# Mutating a nanobody against a DUF4440 domain-containing protein

The target, a DUF4440 domain-containing protein from Ignavibacteria: MSPNEIIIKKERTILDRWITGDTFGFIEAAADEITYFDPGLEKRCTGKKEFQNWFSSFNGTFSFPDYELIDPQVQMHGDVGVLTFNFVGFMQDGSKEYWNSTEVYKLMEGEWKLIHSHWSQTKPKR

The starting binder, a nanobody of 114 residues: DVQLQESGGGLVQAGGSLRLSCAASGSISDFRVMGWWRQAPGKEREFVARIDKDGTTTLADSVKGRFTISIDSAENTLALQMNRLKPEDTAVYYCFAVVDDLYWGQGTQVTVSS

Predicted starting complex, target first:
């Protein structure tokens, strides 16, 4: 399995848990040095403690039936992989939510760890 | 449009088993995912189990080890095997499927008596 395939599979595993209300997949993947941006955060989240506090705060508070990971691509640079994709969430009420994401992974002690994550919400096309 | 029809609900004693089925109007081999959610009286609908077209399954922590989700391609049905049922499993169980959009079944009542 290529590093690209490993990274994409890891992201899908994290997202499969997230949509059930389990945000701990992200926390477990995070490196100590992680940085994070989210529209719900006014400032950059820095370090695993802040990251854990953010994701723990809404663990178990919502879930949705499915998502689609569109055109995931990994740009490999040594032991760093930059994963980008478009995301569609299928909400319980039948509506869809659209996001873009940049997930930066680094190979650390034989494991791919998340060192930066950025999620931005987009609007549905007409 | 996809139509989903649940069956197999009913009344069962705690510790017992039930098998729910969900029949689909389209070929389930083409679906992105199917699964089950449930809703207890006065509560929000909650995730129970899902299975994608690759056969990867995910179950809620509250049902792991007791429930099994599967697809029967020959009968074009989704199943939920529920073992060691508890009173807190009492709910209406809804089948869902995602193709291009999300579709829900009408629900089937499961009641677990102590």
């Amino acid at each position: 399995m290529s590093p690209n395939e490993i990274i994409i599979k890891k992201e899908r595993t994290i997202l499969d848990r997230w949509i059930t209300g389990d945000t701990f997949g992200f926390i477990e993947a995070a490196a100590d040095e992680i940085t994070y941006f989210d529209p719900g955060l006014e400032k950059r989240c820095t370090g695993k403690k802040e990251f854990q506090n953010w994701f723990s705060s809404f663990n178990g508070t919502f879930s949705f039936p499915d998502y689609e990971l569109i055109d995931p691509q990994v740009q490999m640079h040594g032991d760093v992989g930059v994963l980008t994709f478009n995301f569609v969430g299928f909400m319980q009420d039948g509506s869809k939510e659209y996001w873009n994401s940049t997930e930066v992974y680094k190979l650390m002690e034989g494991e791919w760890k998340l060192i930066h994550s950025h999620w931005s919400q987009t609007k549905p096309k007409r | 449009d996809v139509q989903l029809q649940e069956s197999g609900g009913g009344l069962v004693q705690a510790g017992g088993s039930l098998r729910l089925s969900c029949a689909a109007s389209g070929s389930i081999s083409d679906f992105r995912v199917m699964g089950w959610w449930r809703q207890a009286p006065g509560k929000e609908r909650e995730f129970v189990a899902r299975i994608d077209k690759d056969g990867t399954t995910t179950l809620a922590d509250s049902v792991k080890g007791r429930f099994t989700i599967s697809i029967d391609s020959a009968e074009n049905t989704l199943a939920l095997q529920m073992n060691r049922l508890k009173p807190e499993d009492t709910a209406v169980y809804y089948c869902f499927a995602v193709v291009d959009d999300l579709y829900w079944g009408q629900g089937t009542q499961v009641t677990v008596s102590s």

The site on the target includes a helical stretch from Asp16 to Thr20, a loop and strand from Ser63 to Glu68, and a segment from Phe90 to Lys96. Residues are numbered sequentially along each chain, with no antibody scheme, and every mutation is in the binder. All structures and binding outcomes here are computed rather than measured. Each round starts from the incumbent, the best design so far.

## CDR1 and the target's acidic strand

Is phenylalanine in place of Arg32 a favourable change? No, it is predicted to be very unfavourable. This CDR1 arginine forms a salt bridge with target Asp66, hydrogen-bonds to the backbone of target Tyr67 and rests against target Glu68. A phenyl ring has neither a charge nor a hydrogen-bond donor, which may be why the variant has no reliable bound position.

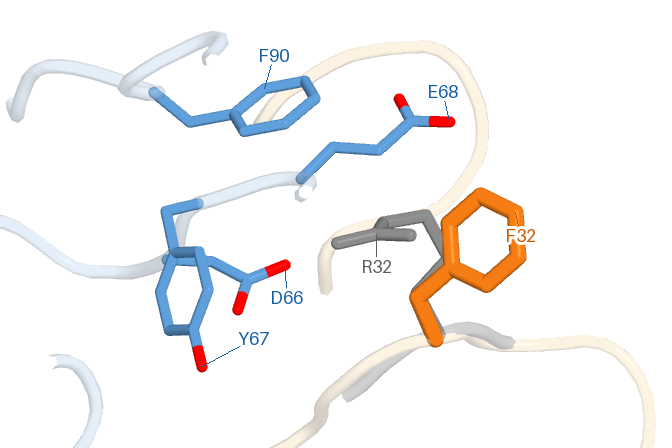
Phenylalanine (orange) in place of Arg32 (gray), overlaid on the incumbent's pose, with target Asp66, Tyr67, Glu68 and Phe90 (blue). Throughout, dashed lines are the polar contacts of just the one model drawn; the text goes by what most predictions agree on, which may be fewer bonds.

Does a variant with tyrosine in place of Arg32 and leucine in place of Phe96 bind better or worse than the incumbent? Far worse, by prediction. Tyrosine can donate a hydrogen bond but cannot replace the salt bridge to target Asp66, and leucine removes the CDR3 ring that lies against target Pro65. No convincing complex emerges, and either mutation could be responsible.

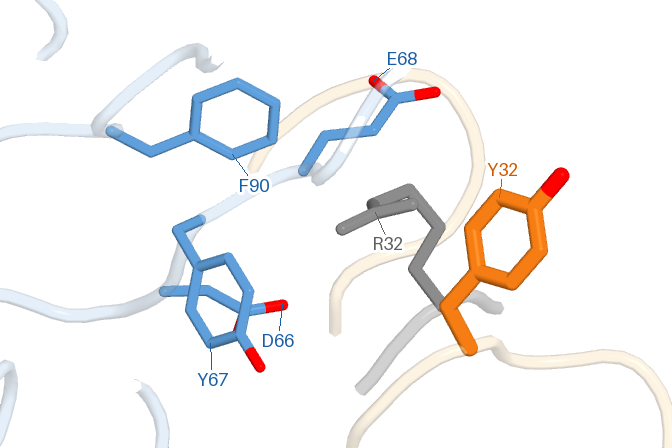
Tyrosine in place of Arg32, with target Asp66, Tyr67, Glu68 and Phe90.

## The CDRs around target Pro65 and Asp66

Is binding lower or higher with methionine in place of Leu102? Predicted binding is much lower. The CDR3 leucine sits against target Pro65 and Gln92, whereas the methionine variant cannot be placed with confidence. Both side chains are hydrophobic, so leucine's branched, less flexible shape may be what suits this spot.

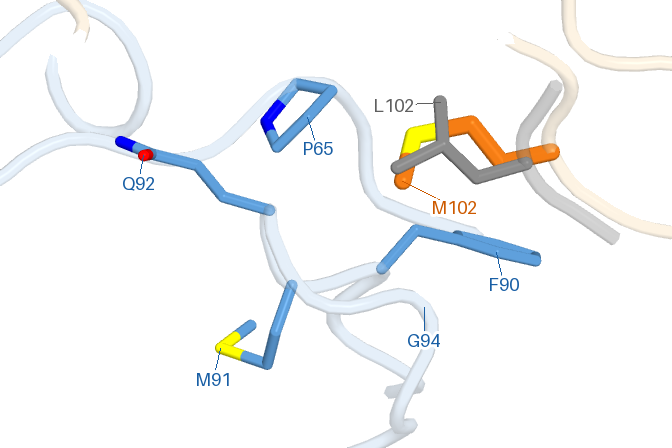
Methionine in place of Leu102, with target Pro65, Phe90, Met91 and Gln92.

Is it an upgrade or a downgrade to put serine in place of Arg50, leucine in place of Phe96 and proline in place of Val98? A large predicted downgrade. In the incumbent, Arg50 of CDR2 pairs with target Asp16 and Asp66, Phe96 covers target Pro65, and Val98 of CDR3 meets target Asp66 and Phe90. Serine loses the charge, leucine loses the ring, and proline constrains the backbone. The variant's position is uncertain, and these effects cannot be separated.

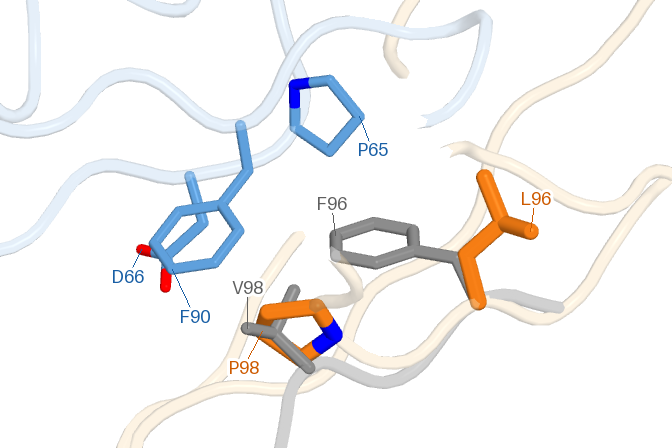
Proline in place of Val98 and leucine in place of Phe96, overlaid on the incumbent's pose, with target Pro65, Asp66 and Phe90.

Are phenylalanine in place of Val33 and tryptophan in place of Phe96 favourable together? No, the pair is computed to be strongly unfavourable. Val33 of CDR1 lies against target Asp66, next to the target proline that binder Phe96 touches. Enlarging both side chains may crowd this patch, though there is no dependable complex to confirm it.

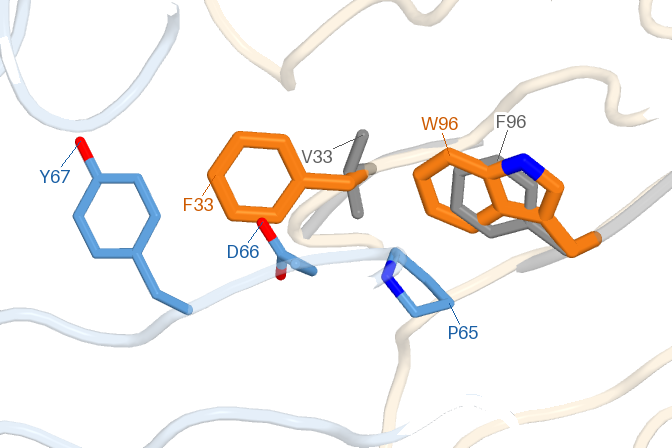
Phenylalanine in place of Val33 and tryptophan in place of Phe96, overlaid on the incumbent's pose, with target Pro65, Asp66 and Tyr67.

With only phenylalanine in place of Arg50, does the nanobody bind better or worse? Worse; predicted binding drops. Arginine links target Asp16 and Asp66 through salt bridges and leans on target Ile19. A ring might suit the isoleucine, but it cannot balance the carboxylates, a likely reason the variant finds no clear placement. The starting design remains the incumbent.

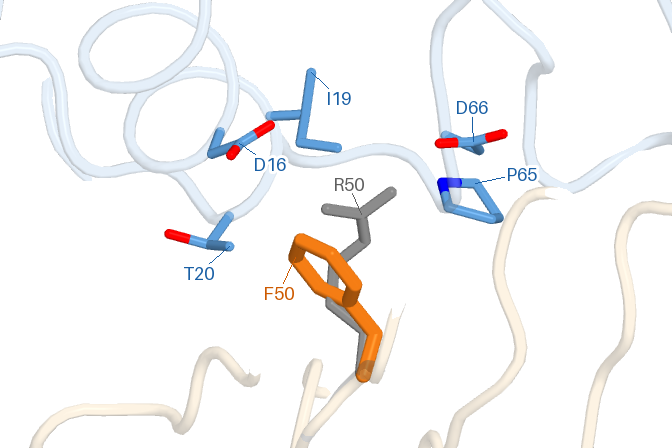
Phenylalanine in place of Arg50, overlaid on the incumbent's pose, with target Asp16, Ile19, Thr20 and Asp66.

## The edges near target Asp16 and Lys96

Does binding fall or rise with asparagine in place of Thr58 and glutamate in place of Asp100? It is predicted to rise. In CDR2, Thr58 grazes target Asp16 and Thr20, and asparagine brushes only the aspartate. In CDR3, glutamate keeps both the negative charge and the backbone hydrogen bond to target Lys96. Elsewhere, the binder's framework Trp104 gains packing against target Gln92. These small shifts do not clearly explain the gain or assign it to either mutation. Both are carried forward.

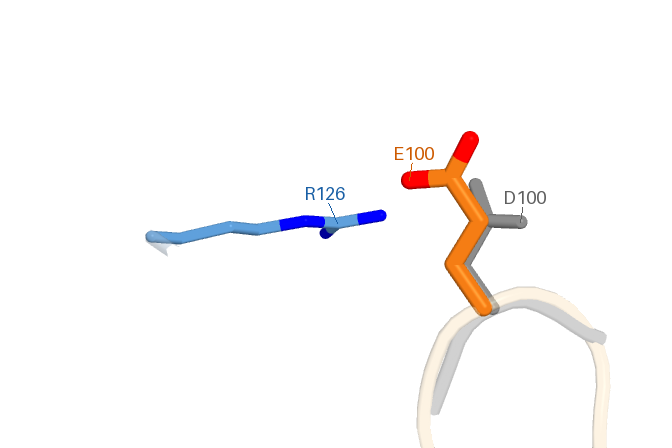
Glutamate in place of Asp100, with target Arg126.

Is the variant with lysine in place of Glu100 and serine in place of Leu102 an upgrade or a downgrade? A steep downgrade in modelled binding, with no trustworthy complex. Glu100 bonds to target Lys96 through the backbone, which lysine could also do, but the reversed charge may be unwelcome there. Serine gives up most of the hydrocarbon that meets target Pro65 and Gln92. Either change could do the damage.

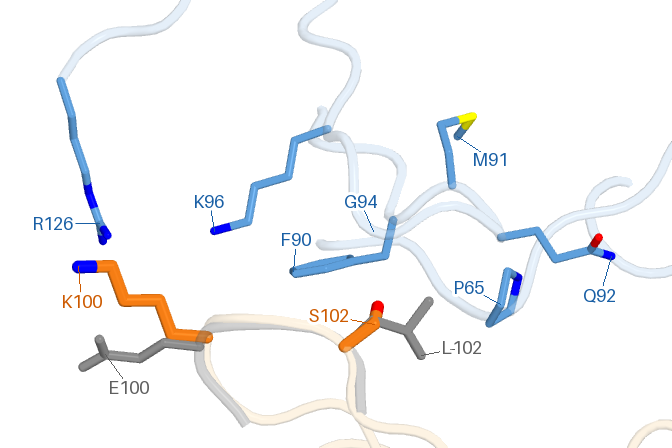
Serine in place of Leu102 and lysine in place of Glu100, overlaid on the incumbent's pose, with target Pro65, Gln92, Lys96 and Arg126.

## CDR1 and CDR3 across the site

Would isoleucine in place of Arg32 favour binding? No, it is expected to be highly unfavourable. Isoleucine is shorter and nonpolar, so it cannot reproduce arginine's bonds to target Asp66 and the Tyr67 backbone. As in the rounds with aromatic replacements, no settled pose appears, suggesting that hydrophobic bulk is a poor substitute beside this acidic strand.

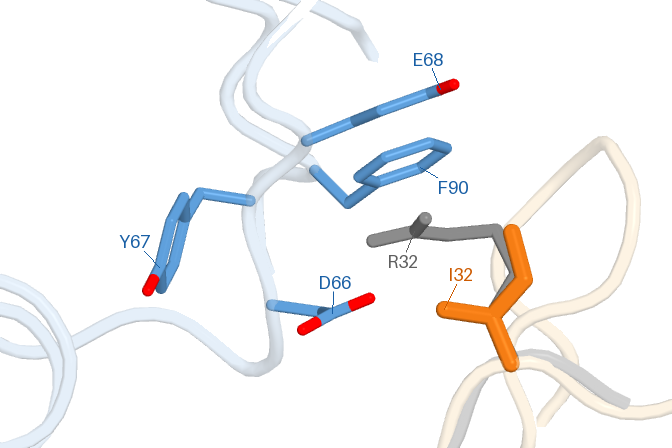
Isoleucine in place of Arg32, overlaid on the incumbent's pose, with target Asp66, Tyr67, Glu68 and Phe90.

If I order the variant with aspartate in place of Leu102, should I expect better or worse binding? Much worse, according to the prediction. The surface that meets target Pro65 and Gln92 would now carry a carboxylate, which is costly to take out of water. The new contacts are unresolved, but alongside methionine and serine, this result suggests a need for both leucine's shape and its nonpolar character.

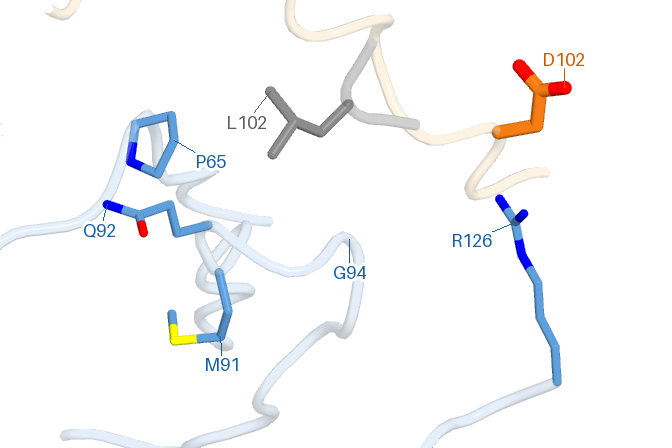
Aspartate in place of Leu102, overlaid on the incumbent's pose, with target Pro65, Met91, Gln92 and Gly94.

Is binding lower or higher with leucine in place of Phe96, aspartate in place of Glu100 and tyrosine in place of Asp101? Computed binding is far lower, and the bound arrangement is unclear. CDR3 loses its ring against target Pro65 and the salt bridge from Asp101 to target Lys96. Aspartate at position 100 merely restores the starting residue, so the other two mutations are the likelier causes.

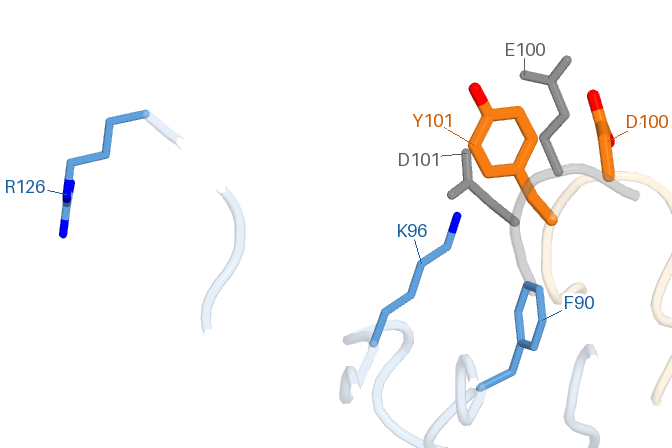
Aspartate in place of Glu100 and tyrosine in place of Asp101, with target Phe90, Lys96 and Arg126.

## CDR1 beside target Asp66

Is histidine in place of Val33 an upgrade or a downgrade? A major predicted downgrade. Valine fits against target Asp66, while the histidine variant has no credible docked position. Phenylalanine here also features in a losing round, so space may be too tight for a ring.

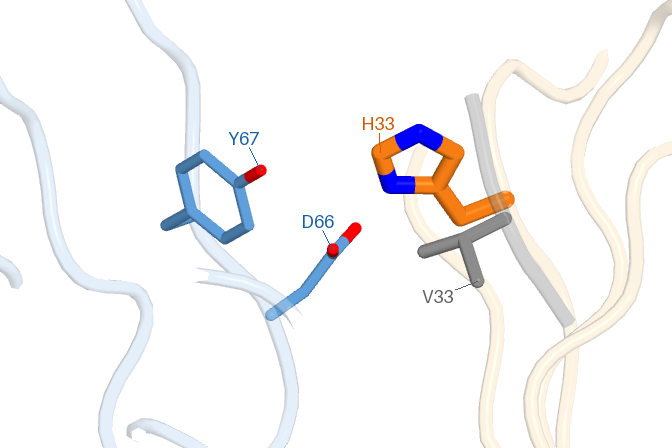
Histidine in place of Val33, with target Asp66 and Tyr67.

Could asparagine in place of Arg32 be a favourable change? No, the prediction is unfavourable. Where arginine engages target Asp66, Tyr67 and Glu68, asparagine makes no lasting contact with the target. Polarity alone seems insufficient without arginine's reach and positive charge.

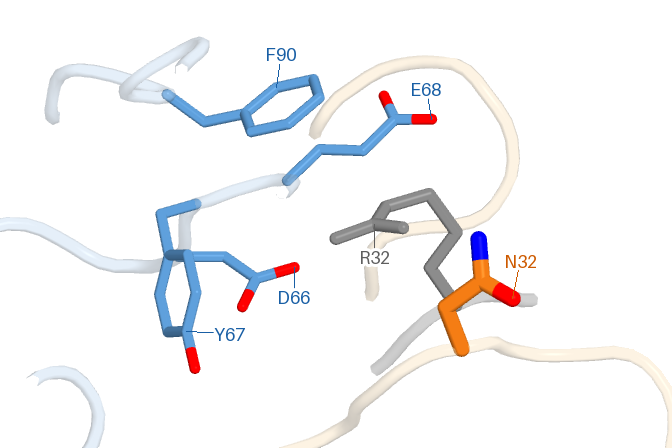
Asparagine in place of Arg32, with target Asp66, Tyr67, Glu68 and Phe90.

Does the variant with alanine in place of Val33 bind the target better or worse than the incumbent? Better; predicted binding improves. Alanine still touches target Asp66, and its smaller size may ease the fit, consistent with the poor showing of rings here. The binder's Asp52 also now lies near target Asp16, a potentially repulsive pairing. Alanine becomes part of the incumbent.

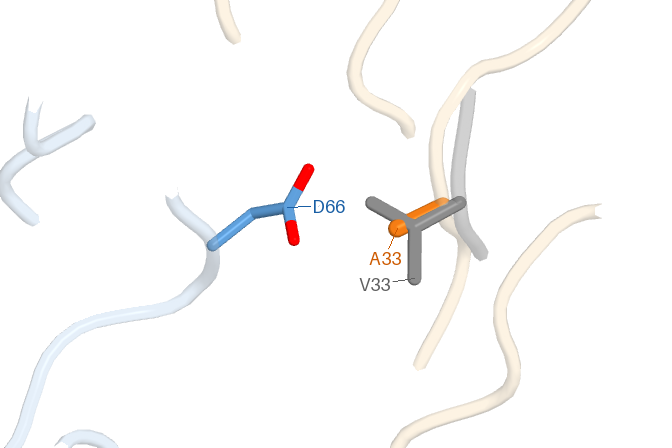
Alanine in place of Val33, with target Asp66.

## CDR2, CDR3 and the target's aspartates

Is binding lower or higher with asparagine in place of Asp52, valine in place of Thr56 and serine in place of Val99? Higher, as modelled. In CDR2, Asn52 lightly touches target Asp16 without the like charge, and Val56 skims that aspartate much as threonine does. In CDR3, Ser99 just reaches target Phe90, where valine has no consistent contact. Relief of repulsion is a plausible explanation, but this round does not isolate it. All three mutations are kept.

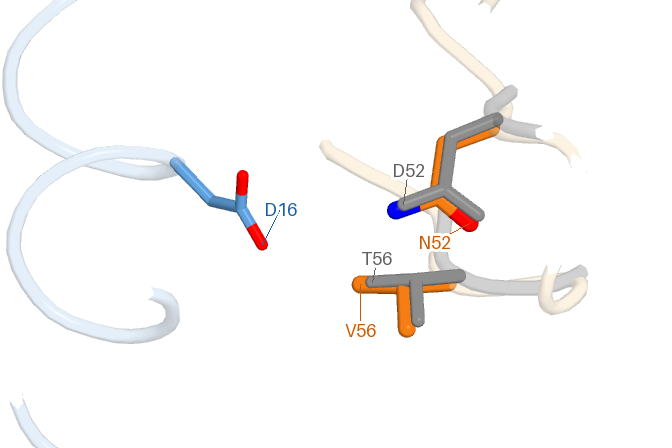
Asparagine in place of Asp52 and valine in place of Thr56, with target Asp16.

Is threonine in place of Val98 an upgrade or a downgrade? A predicted upgrade. Valine rests against target Asp66 and Phe90. Threonine gives up the Phe90 contact but stays against the aspartate and adds a hydrogen bond to it. Swapping a methyl for a hydroxyl probably gives the carboxylate a polar partner with little change in shape. This mutation is kept too.

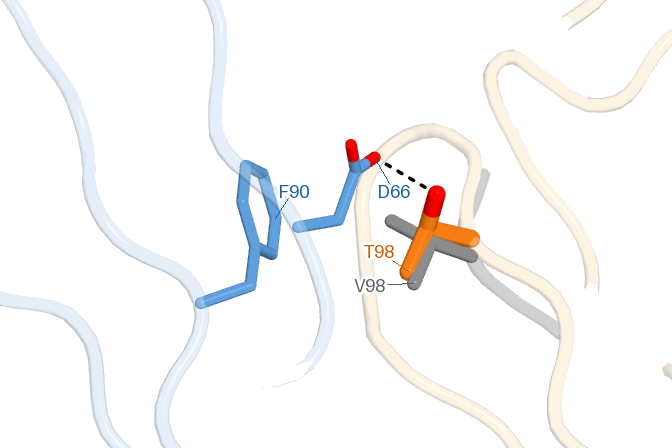
Threonine in place of Val98, with target Asp66 and Phe90.

## The whole interface

The best design overall is: DVQLQESGGGLVQAGGSLRLSCAASGSISDFRAMGWWRQAPGKEREFVARINKDGVTNLADSVKGRFTISIDSAENTLALQMNRLKPEDTAVYYCFATSEDLYWGQGTQVTVSS

It carries Ala33, Asn52, Val56, Asn58, Thr98, Ser99 and Glu100. It is predicted to bind far better than the starting design, and its interface is modelled with confidence.

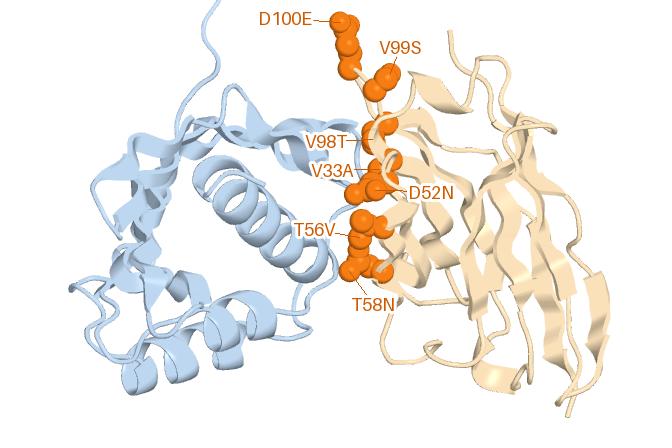
The final complex, with the target in pale blue, the binder in pale orange and the side chains that differ from the start as orange spheres.

What does this target want from a binder? The predictions favour positive charge and hydrogen-bond donors around its acidic residues. Binder Arg32 pairs with target Asp66 and Glu68, binder Arg50 pairs with target Asp16 and Asp66, and binder Thr98 offers that same Asp66 a hydroxyl. A small side chain is preferred at binder position 33. A neutral residue at 52 and an acid at 101, opposite target Lys96, also look useful, though the evidence comes only from combined mutations.

Around target Pro65, the favoured design keeps a hydrophobic cluster of binder Trp37, Phe96, Leu102 and Trp104. Support is most direct for the leucine, since Phe96 never changes alone and the tryptophans go untested. The predictions argue against removing either arginine, putting a ring at position 33, or replacing Leu102, even with a residue as similar as methionine.